Designing a minibinder for a topoisomerase C-terminal repeat protein

The starting design is an 82-residue minibinder that lays its second helix across a topoisomerase C-terminal repeat-containing protein from Bacilli. The loop and strand after that helix add further contacts. Structures and binding effects alike are a computer model's plausible guesses, and none has been measured.

Target: MGSCPLCGQAVVDRKKFYGCQGYQTGCKFTLPKTLLGKKLSSAVVKKLLSGKESGLLKGFVSKKGKRFDARLRLENGSIAFTFPEGAAKREKT

Starting design: LKLFRIEAIAKRPDKVLRIMRDMLKEDPDVRRVRRVGNTFYLWIYAESEEEAFHLMMVAFHQYPEFKNLINDINFRVIEVPQ

Computed backbone of the complex, before any changes:
């Protein structure tokens, strides 16, 4: 899939997730195959691992059931959302 | 399948508890969650220790509003003898 942004080791495609091979040396890096109801294509995942922002992805469903669209990026090994202009911002506590 | 216990020591325990309770409700392979102070215990069936760990991380990714939460948690994964 690509290189892990945290440790540089390979990120591999498993049945239920994308995981860094550096698990045995303490790396926590994982990417889901489905995020908030939306399957992430291998192309999207490869783009994230290259350090790029994805295209606009439609059809996410929040934990409260609200549908929204967003671009994805990786920030410190975690998925971050970039919302279209004029969309409600998601501020979390 | 093998049974694993994930031990998580968290600086922000309320958010970790919420995620683990949701895992317990939503994933039939998650069997039990317990909290002792800032340490959380989650029992999950998985094919390997690595799978158990990564399945936990997948659950945390479903809470993007808590994106920094993972960095504040120390995890151990222990196979439970059956």
């Amino acid at each position: 899939m690509g290189s892990c942004p945290l440790c540089g080791q390979a990120v591999v495609d498993r049945k239920k997730f994308y995981g860094c091979q550096g698990y045995q040396t303490g790396c926590k890096f994982t990417l889901p195959k489905t995020l908030l109801g939306k399957k992430l294509s291998s192309a999207v995942v490869k783009k994230l691992l290259s350090g790029k922002e994805s295209g606009l992805l439609k059809g996410f469903v929040s934990k409260k059931g609200k549908r929204f669209d967003a671009r994805l990026r990786l920030e410190n090994g975690s998925i971050a959302f970039t919302f279209p202009e004029g969309a409600a911002k998601r501020e979390k506590t | 399948l093998k049974l694993f216990r994930i031990e998580a020591i968290a600086k922000r325990p309320d958010k970790v508890l919420r995620i683990m309770r949701d895992m317990l409700k939503e994933d039939p392979d998650v069997r039990r969650v317990r909290r002792v102070g800032n340490t959380f215990y989650l029992w999950i069936y998985a094919e390997s220790e690595e799978e158990a760990f990564h399945l936990m991380m997948v659950a945390f990714h479903q809470y993007p509003e808590f994106k920094n939460l993972i960095n504040d948690i120390n995890f151990r994964v222990i196979e439970v003898p059956q």

The helix runs from the target's Phe17 and Tyr23, past Lys28 and Thr30, to Pro32 and Leu35. Each candidate is made from the baseline, the best design so far, and compared with it. Changed residues are always the binder's, and the partners they touch are the target's.

Take histidine in place of Phe53, methionine in place of Pro64 and glutamate in place of Ile73. Phe53 rests on the target's Tyr23 and Lys28, Pro64 on Leu36 and Phe81, and Ile73's backbone hydrogen-bonds to Lys28. Is this candidate an improvement? No, it is a predicted step backward. Met64 finds a cluster of target phenylalanines, but His53 leaves Tyr23, Glu73 loses the backbone bond and the pose shifts. No single change can be blamed.

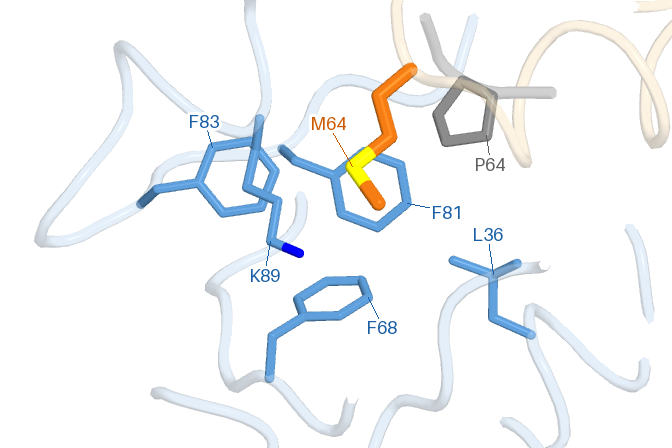
Methionine in place of Pro64 near target Leu36, Phe68, Phe81 and Phe83, with the old side chain gray, the new one orange and target residues blue. Only one of the repeated predictions is pictured each time, with dashes for its possible hydrogen bonds; some don't hold up in repeat predictions, and the text doesn't count them.

Lys67 forms a salt bridge with target Glu75 and a backbone bond to Ser78, but lies near the like-charged Arg73. With histidine in its place, which design binds more tightly? Neither; they are predicted to be about equivalent. His67 simply leans on Ser78, so relief from repulsion may offset the lost bonds.

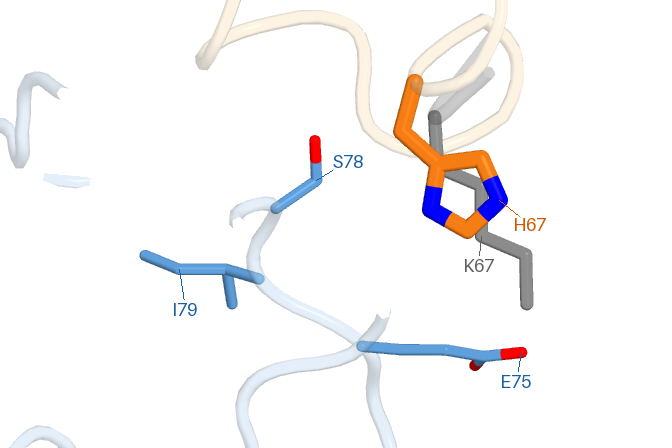
Histidine in place of Lys67, beside target Glu75, Ser78 and Ile79.

Glu50 sits against target Tyr23. Is lysine in its place likely to gain or lose affinity? A large loss is predicted, with no reliable binding pose. The reversed charge may clash with the target's nearby Arg14.

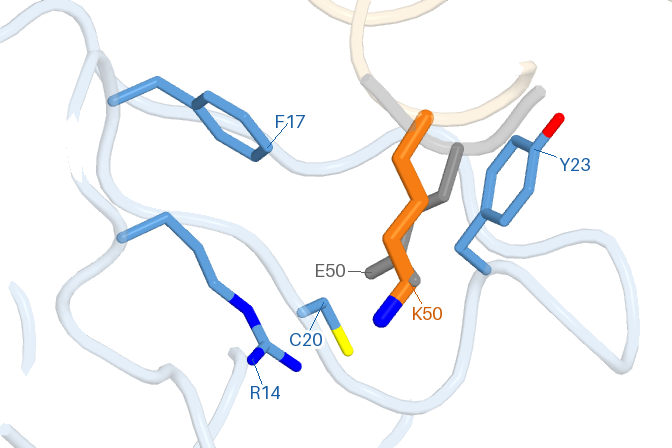
Lysine in place of Glu50, with target Arg14, Phe17 and Tyr23.

Now put leucine in place of that same Glu50, alanine in place of Glu65 and histidine in place of Phe66; the latter two lack steady target contacts. Should binding hold, rise or fall? It is expected to fall sharply, again without a trustworthy pose. Removing the acid at 50 is a suspect, though the loop changes may contribute.

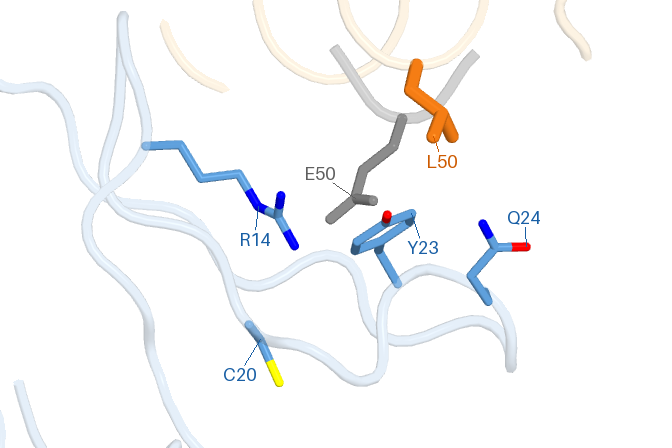
Leucine in place of Glu50, with target Arg14, Cys20 and Tyr23.

His54 touches target Phe17 and Gly19 and hydrogen-bonds to Thr30, while Leu55 meets Lys16 and Tyr63 meets Lys63. Do serine in place of His54, arginine in place of Leu55 and aspartate in place of Tyr63 improve on the baseline? No, predicted binding is worse. Ser54 keeps the Thr30 bond but misses Gly19, Asp63 loses contact, and Arg55 brings a probably unwelcome positive charge near Lys16.

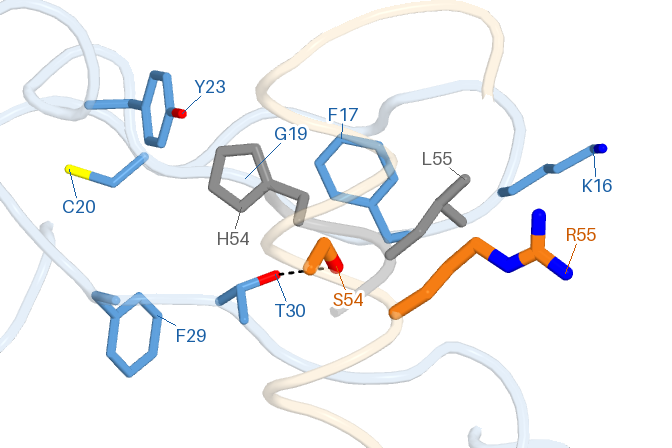
Serine in place of His54 and arginine in place of Leu55, near target Lys16, Phe17 and Thr30.

Phe66 has no steady partner on the target. With alanine alone in its place, which design binds better? The baseline does, by prediction. Ala66 makes no steady contact either, yet the binder's His54 loses its bond to target Thr30. The phenylalanine may support the binder's own shape.

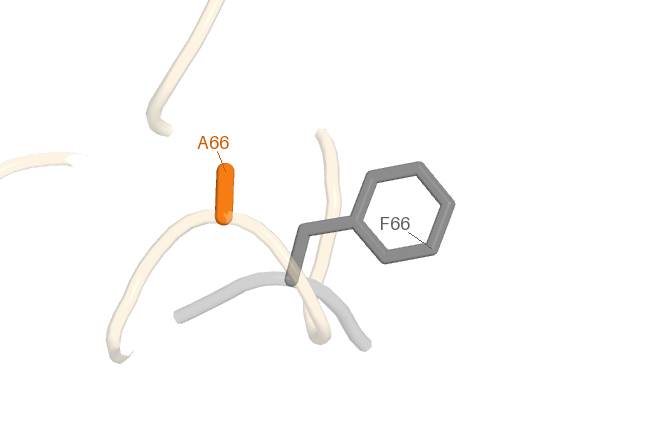
Alanine in place of Phe66, with the old binder laid onto the new pose and no target residue near enough to draw.

His61 hydrogen-bonds to the backbone of target Thr30 and lies against Pro32. Would glutamine in its place gain or lose affinity? It is predicted to gain, and becomes the baseline. Gln61 keeps both contacts, while the binder's Glu50 gains a salt bridge to target Arg14 and its Met57 reaches Lys28. The flexible amide may let the helix settle better.

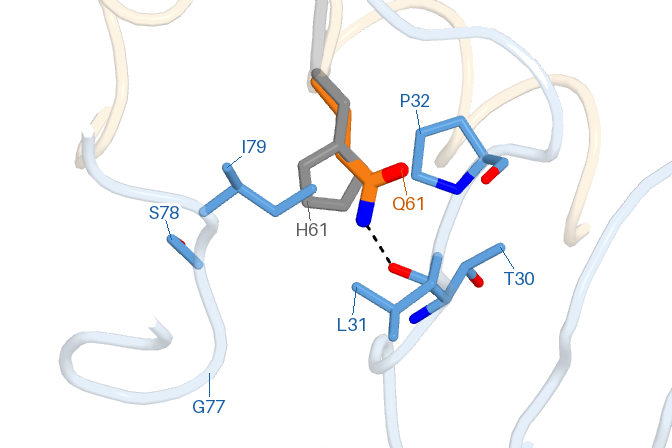
Glutamine in place of His61, among target Thr30, Pro32 and Ile79.

Consider tyrosine in place of His54, serine in place of Val58 and tryptophan in place of Ile70. His54 now bonds to target Thr30 and the Cys20 backbone, Val58 touches Pro32, and Ile70's backbone bonds to Lys28. Is binding expected to hold? No, a large loss is expected. Tyr54 still fits against the target but makes neither hydrogen bond, Ser58 only grazes Pro32, and Trp70 trades Lys28 for Ser78. The missing bonds are a plausible cause.

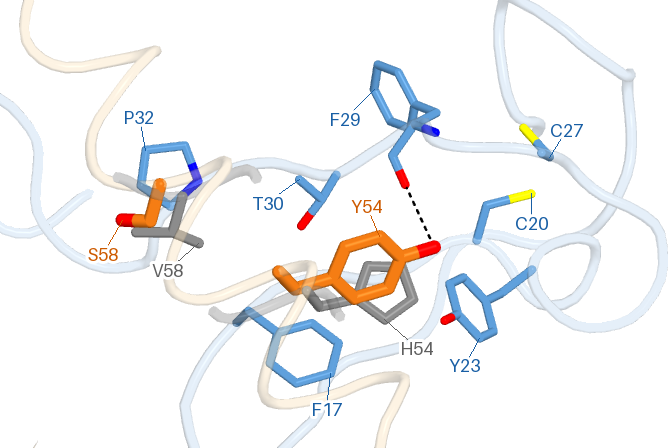
Tyrosine in place of His54 and serine in place of Val58, near target Cys20, Thr30 and Pro32.

Phe53 covers target Tyr23, Cys27 and Lys28, Gln62 bonds to the backbone of Thr34 and Leu36, and Asn71 brushes Lys28. Are leucine in place of Phe53, leucine in place of Gln62 and glutamine in place of Asn71 an improvement? No, the prediction is on par, so the baseline stays. Leu53 keeps only Tyr23, Leu62 exchanges hydrogen bonds for nonpolar contact with Pro32 and Leu35, and Gln71 remains peripheral. Gains and losses may cancel.

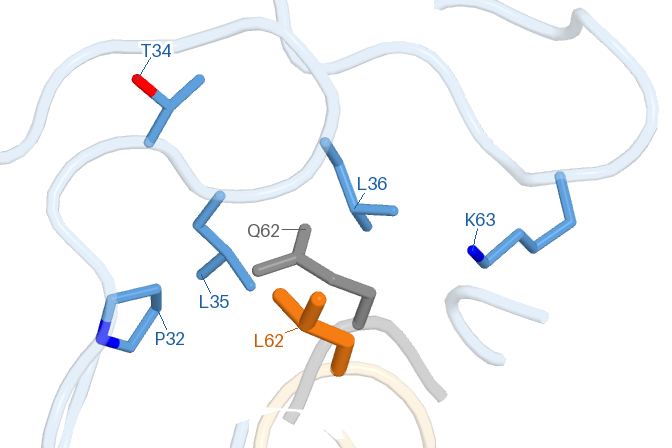
Leucine in place of Gln62, beside target Pro32, Thr34, Leu35 and Leu36.

Phe75, on the binder's fourth strand, lies against target Lys28. With tyrosine in its place, which design holds on more tightly? The prediction favors the baseline. Tyr75 keeps that contact, but the salt bridge from Glu50 to target Arg14 disappears. How an added hydroxyl would cause this is unclear.

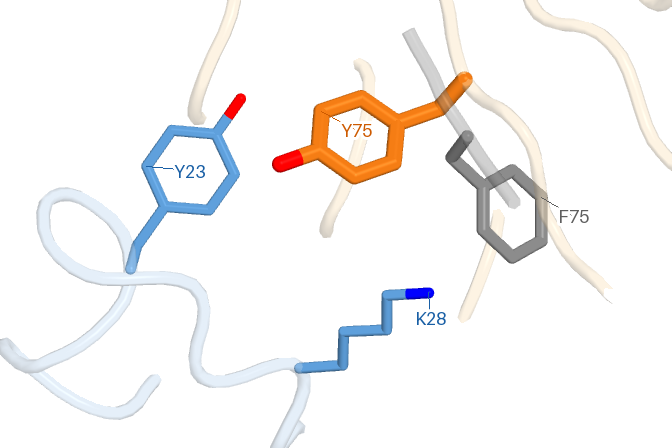
Tyrosine in place of Phe75, with target Tyr23 and Lys28.

Try arginine in place of Ile9, which has no steady contact, tryptophan in place of Phe53, on the target's Tyr23 to Lys28 loop, and serine in place of Val58, on Pro32. Is affinity likely to rise or fall? It is predicted to rise, and all three changes enter the baseline. Arg9 stays out of contact, Trp53 adds Gly26 and a bond to the Cys27 backbone, and Ser58 adds Thr30. The binder's Gln61 also bonds to the backbone of target Gly77 and Ile79. A closer fit seems likely, though the credit cannot be divided.

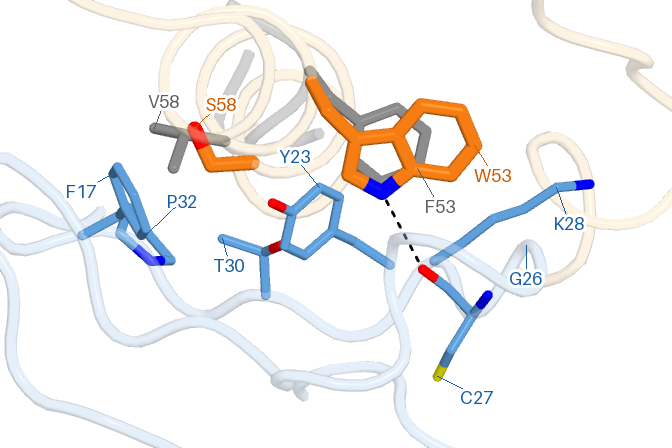
Tryptophan in place of Phe53 and serine in place of Val58, with target Tyr23, Gly26, Cys27, Thr30 and Pro32.

What should happen to binding with phenylalanine in place of Trp53 and valine in place of Ser58, undoing those contacts, plus tyrosine in place of His54, the partner of target Cys20 and Thr30? It is expected to drop steeply. Tyr54 bonds to the Cys27 backbone but loses both of histidine's bonds, and Gln61 lets go of target Gly77 and Ile79. Tyrosine may be too bulky here, although it never appears alone.

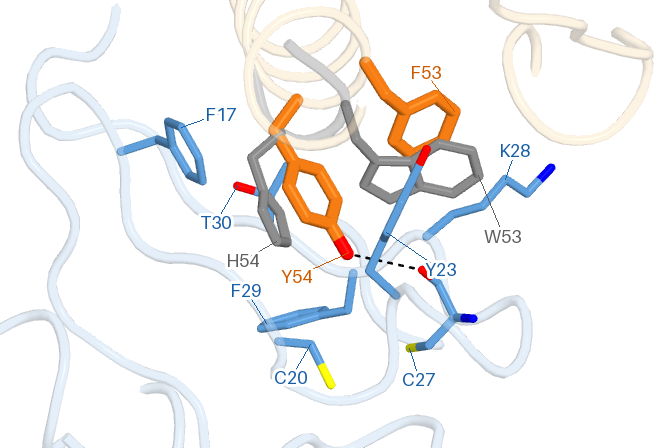
Tyrosine in place of His54 and phenylalanine in place of Trp53, near target Cys20, Tyr23, Cys27 and Thr30.

Is arginine alone in place of Trp53, which spans target Tyr23, Gly26, Cys27 and Lys28, an improvement? No, it is a long step backward in predicted binding. Arg53 touches only Lys28, and neighboring His54 loses its bond to target Cys20. This patch appears to prefer a neutral, hydrophobic surface to a flexible positive charge.

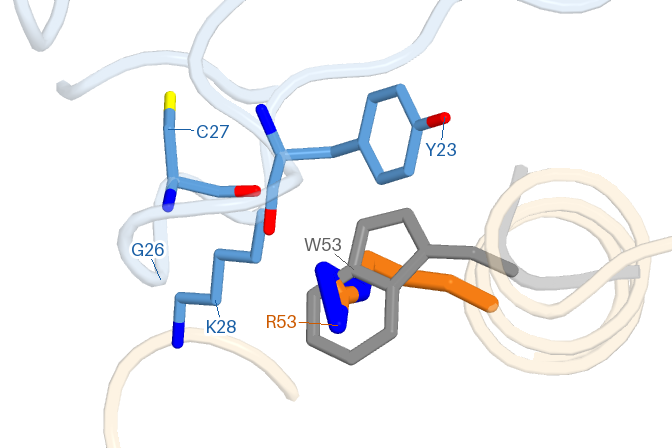
Arginine in place of Trp53, facing target Tyr23, Gly26, Cys27 and Lys28.

Asp29 forms a salt bridge with target Lys16, Leu55 also touches Lys16, and Met57 touches Lys28. With serine in place of Asp29, glutamine in place of Leu55 and glycine in place of Met57, which design binds better? The baseline is predicted to. Ser29 and Gln55 lose contact, and Gly57 hardly reaches the target. Glycine may also loosen the helix.

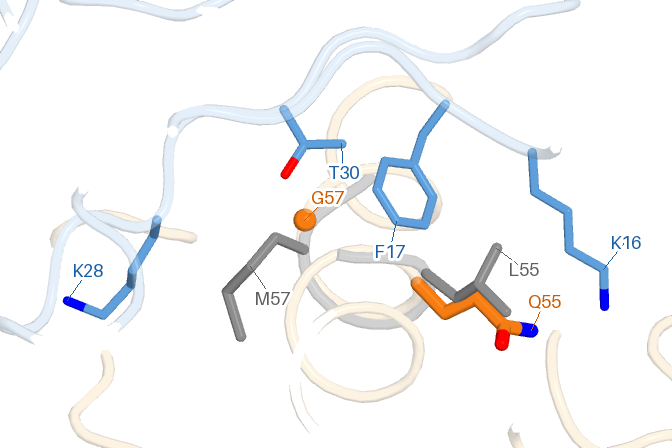
Glycine in place of Met57 and glutamine in place of Leu55, with target Lys16, Lys28 and Thr30.

Glu51 rests on target Phe17. Would glutamine in its place gain or lose affinity? The predicted loss is large. Gln51 still meets Phe17, but Trp53 loses target Gly26 and its Cys27 bond, and His54 loses Gly19. Since the shape barely changes, the negative charge probably matters, perhaps because target Lys16 is close.

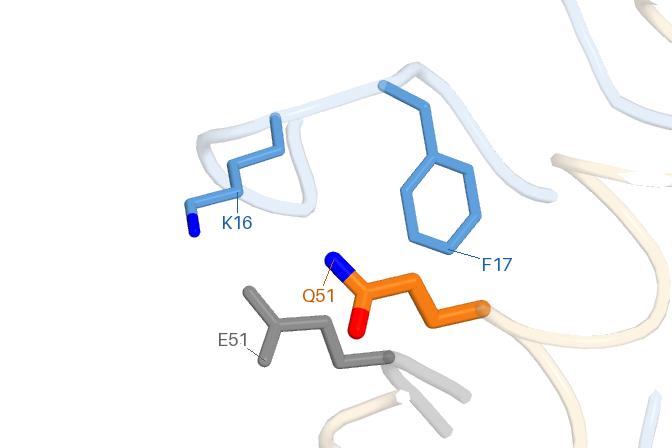
Glutamine in place of Glu51, beside target Lys16 and Phe17.

Take asparagine in place of Asp29, the salt-bridge partner of target Lys16, with aspartate in place of Val36 and valine in place of Phe40, strand residues without steady contacts. Should binding hold, rise or fall? It is expected to rise, making this the baseline. Asn29 only brushes Lys16 and the other two still lack contacts, so the interface does not explain the gain.

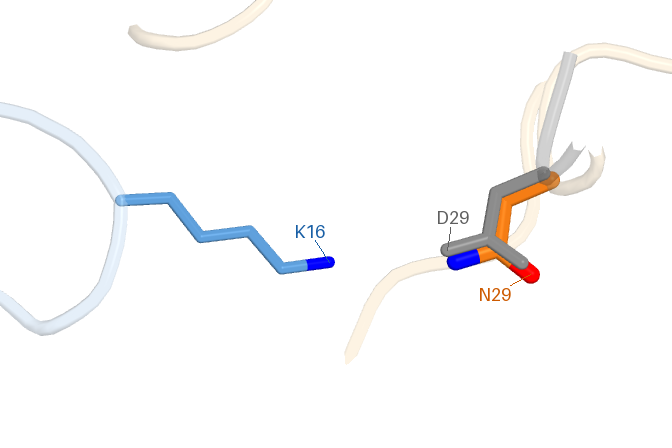
Asparagine in place of Asp29, near target Lys16.

Glu26, Glu50 and Lys67 form salt bridges with target Lys63, Arg14 and Glu75, respectively. Do tyrosine in place of Glu26, glutamine in place of Glu50 and arginine in place of Lys67 improve matters? No, predicted binding is far worse. Tyr26 and Arg67 lose contact and the pose shifts. Gln50 hydrogen-bonds to Arg14 and Cys20 and packs more widely, which apparently cannot make up for the lost charge pairs.

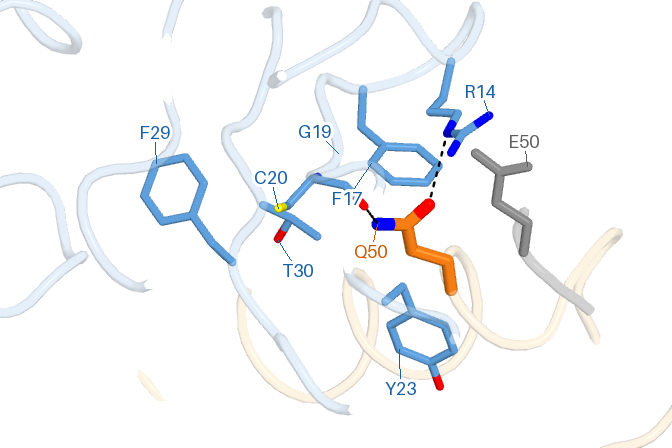
Glutamine in place of Glu50, among target Arg14, Phe17, Cys20 and Tyr23.

The best design carries Arg9, Asn29, Asp36, Val40, Trp53, Ser58 and Gln61. It is predicted to bind far better than the start, with a confidently modelled interface.

Final design: LKLFRIEARAKRPDKVLRIMRDMLKEDPNVRRVRRDGNTVYLWIYAESEEEAWHLMMSAFQQYPEFKNLINDINFRVIEVPQ

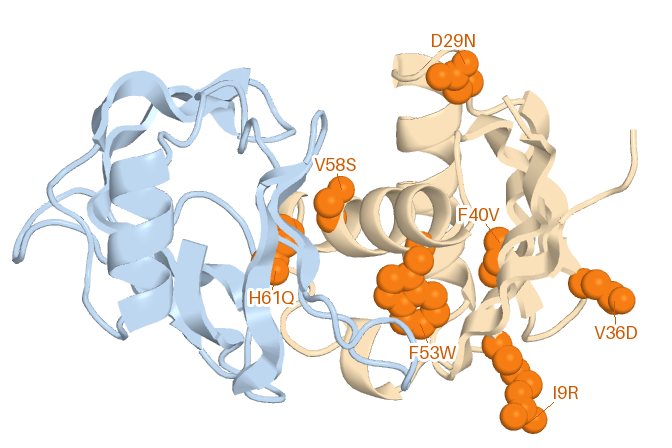
The whole final complex, with the target pale blue, the binder pale orange and side chains that differ from the start as orange spheres.

The predictions favor a binder helix with glutamates at 50 and 51, near the target's Arg14 and Lys16. They favor tryptophan at 53 over the target's Tyr23 to Lys28 loop, and glutamine at 61 to bond with exposed target backbone. Histidine at 54, bonding to target Cys20 and Thr30, and a small serine at 58 also belong to the preferred arrangement, though neither position is tested alone. Phenylalanine is worth keeping at 66 and 75, while 62 and 67 look more tolerant. The predictions argue against positive charge at 50 or 53, against neutralizing either glutamate and, less directly, against arginine at 55, tyrosine at 54 or glycine within the helix.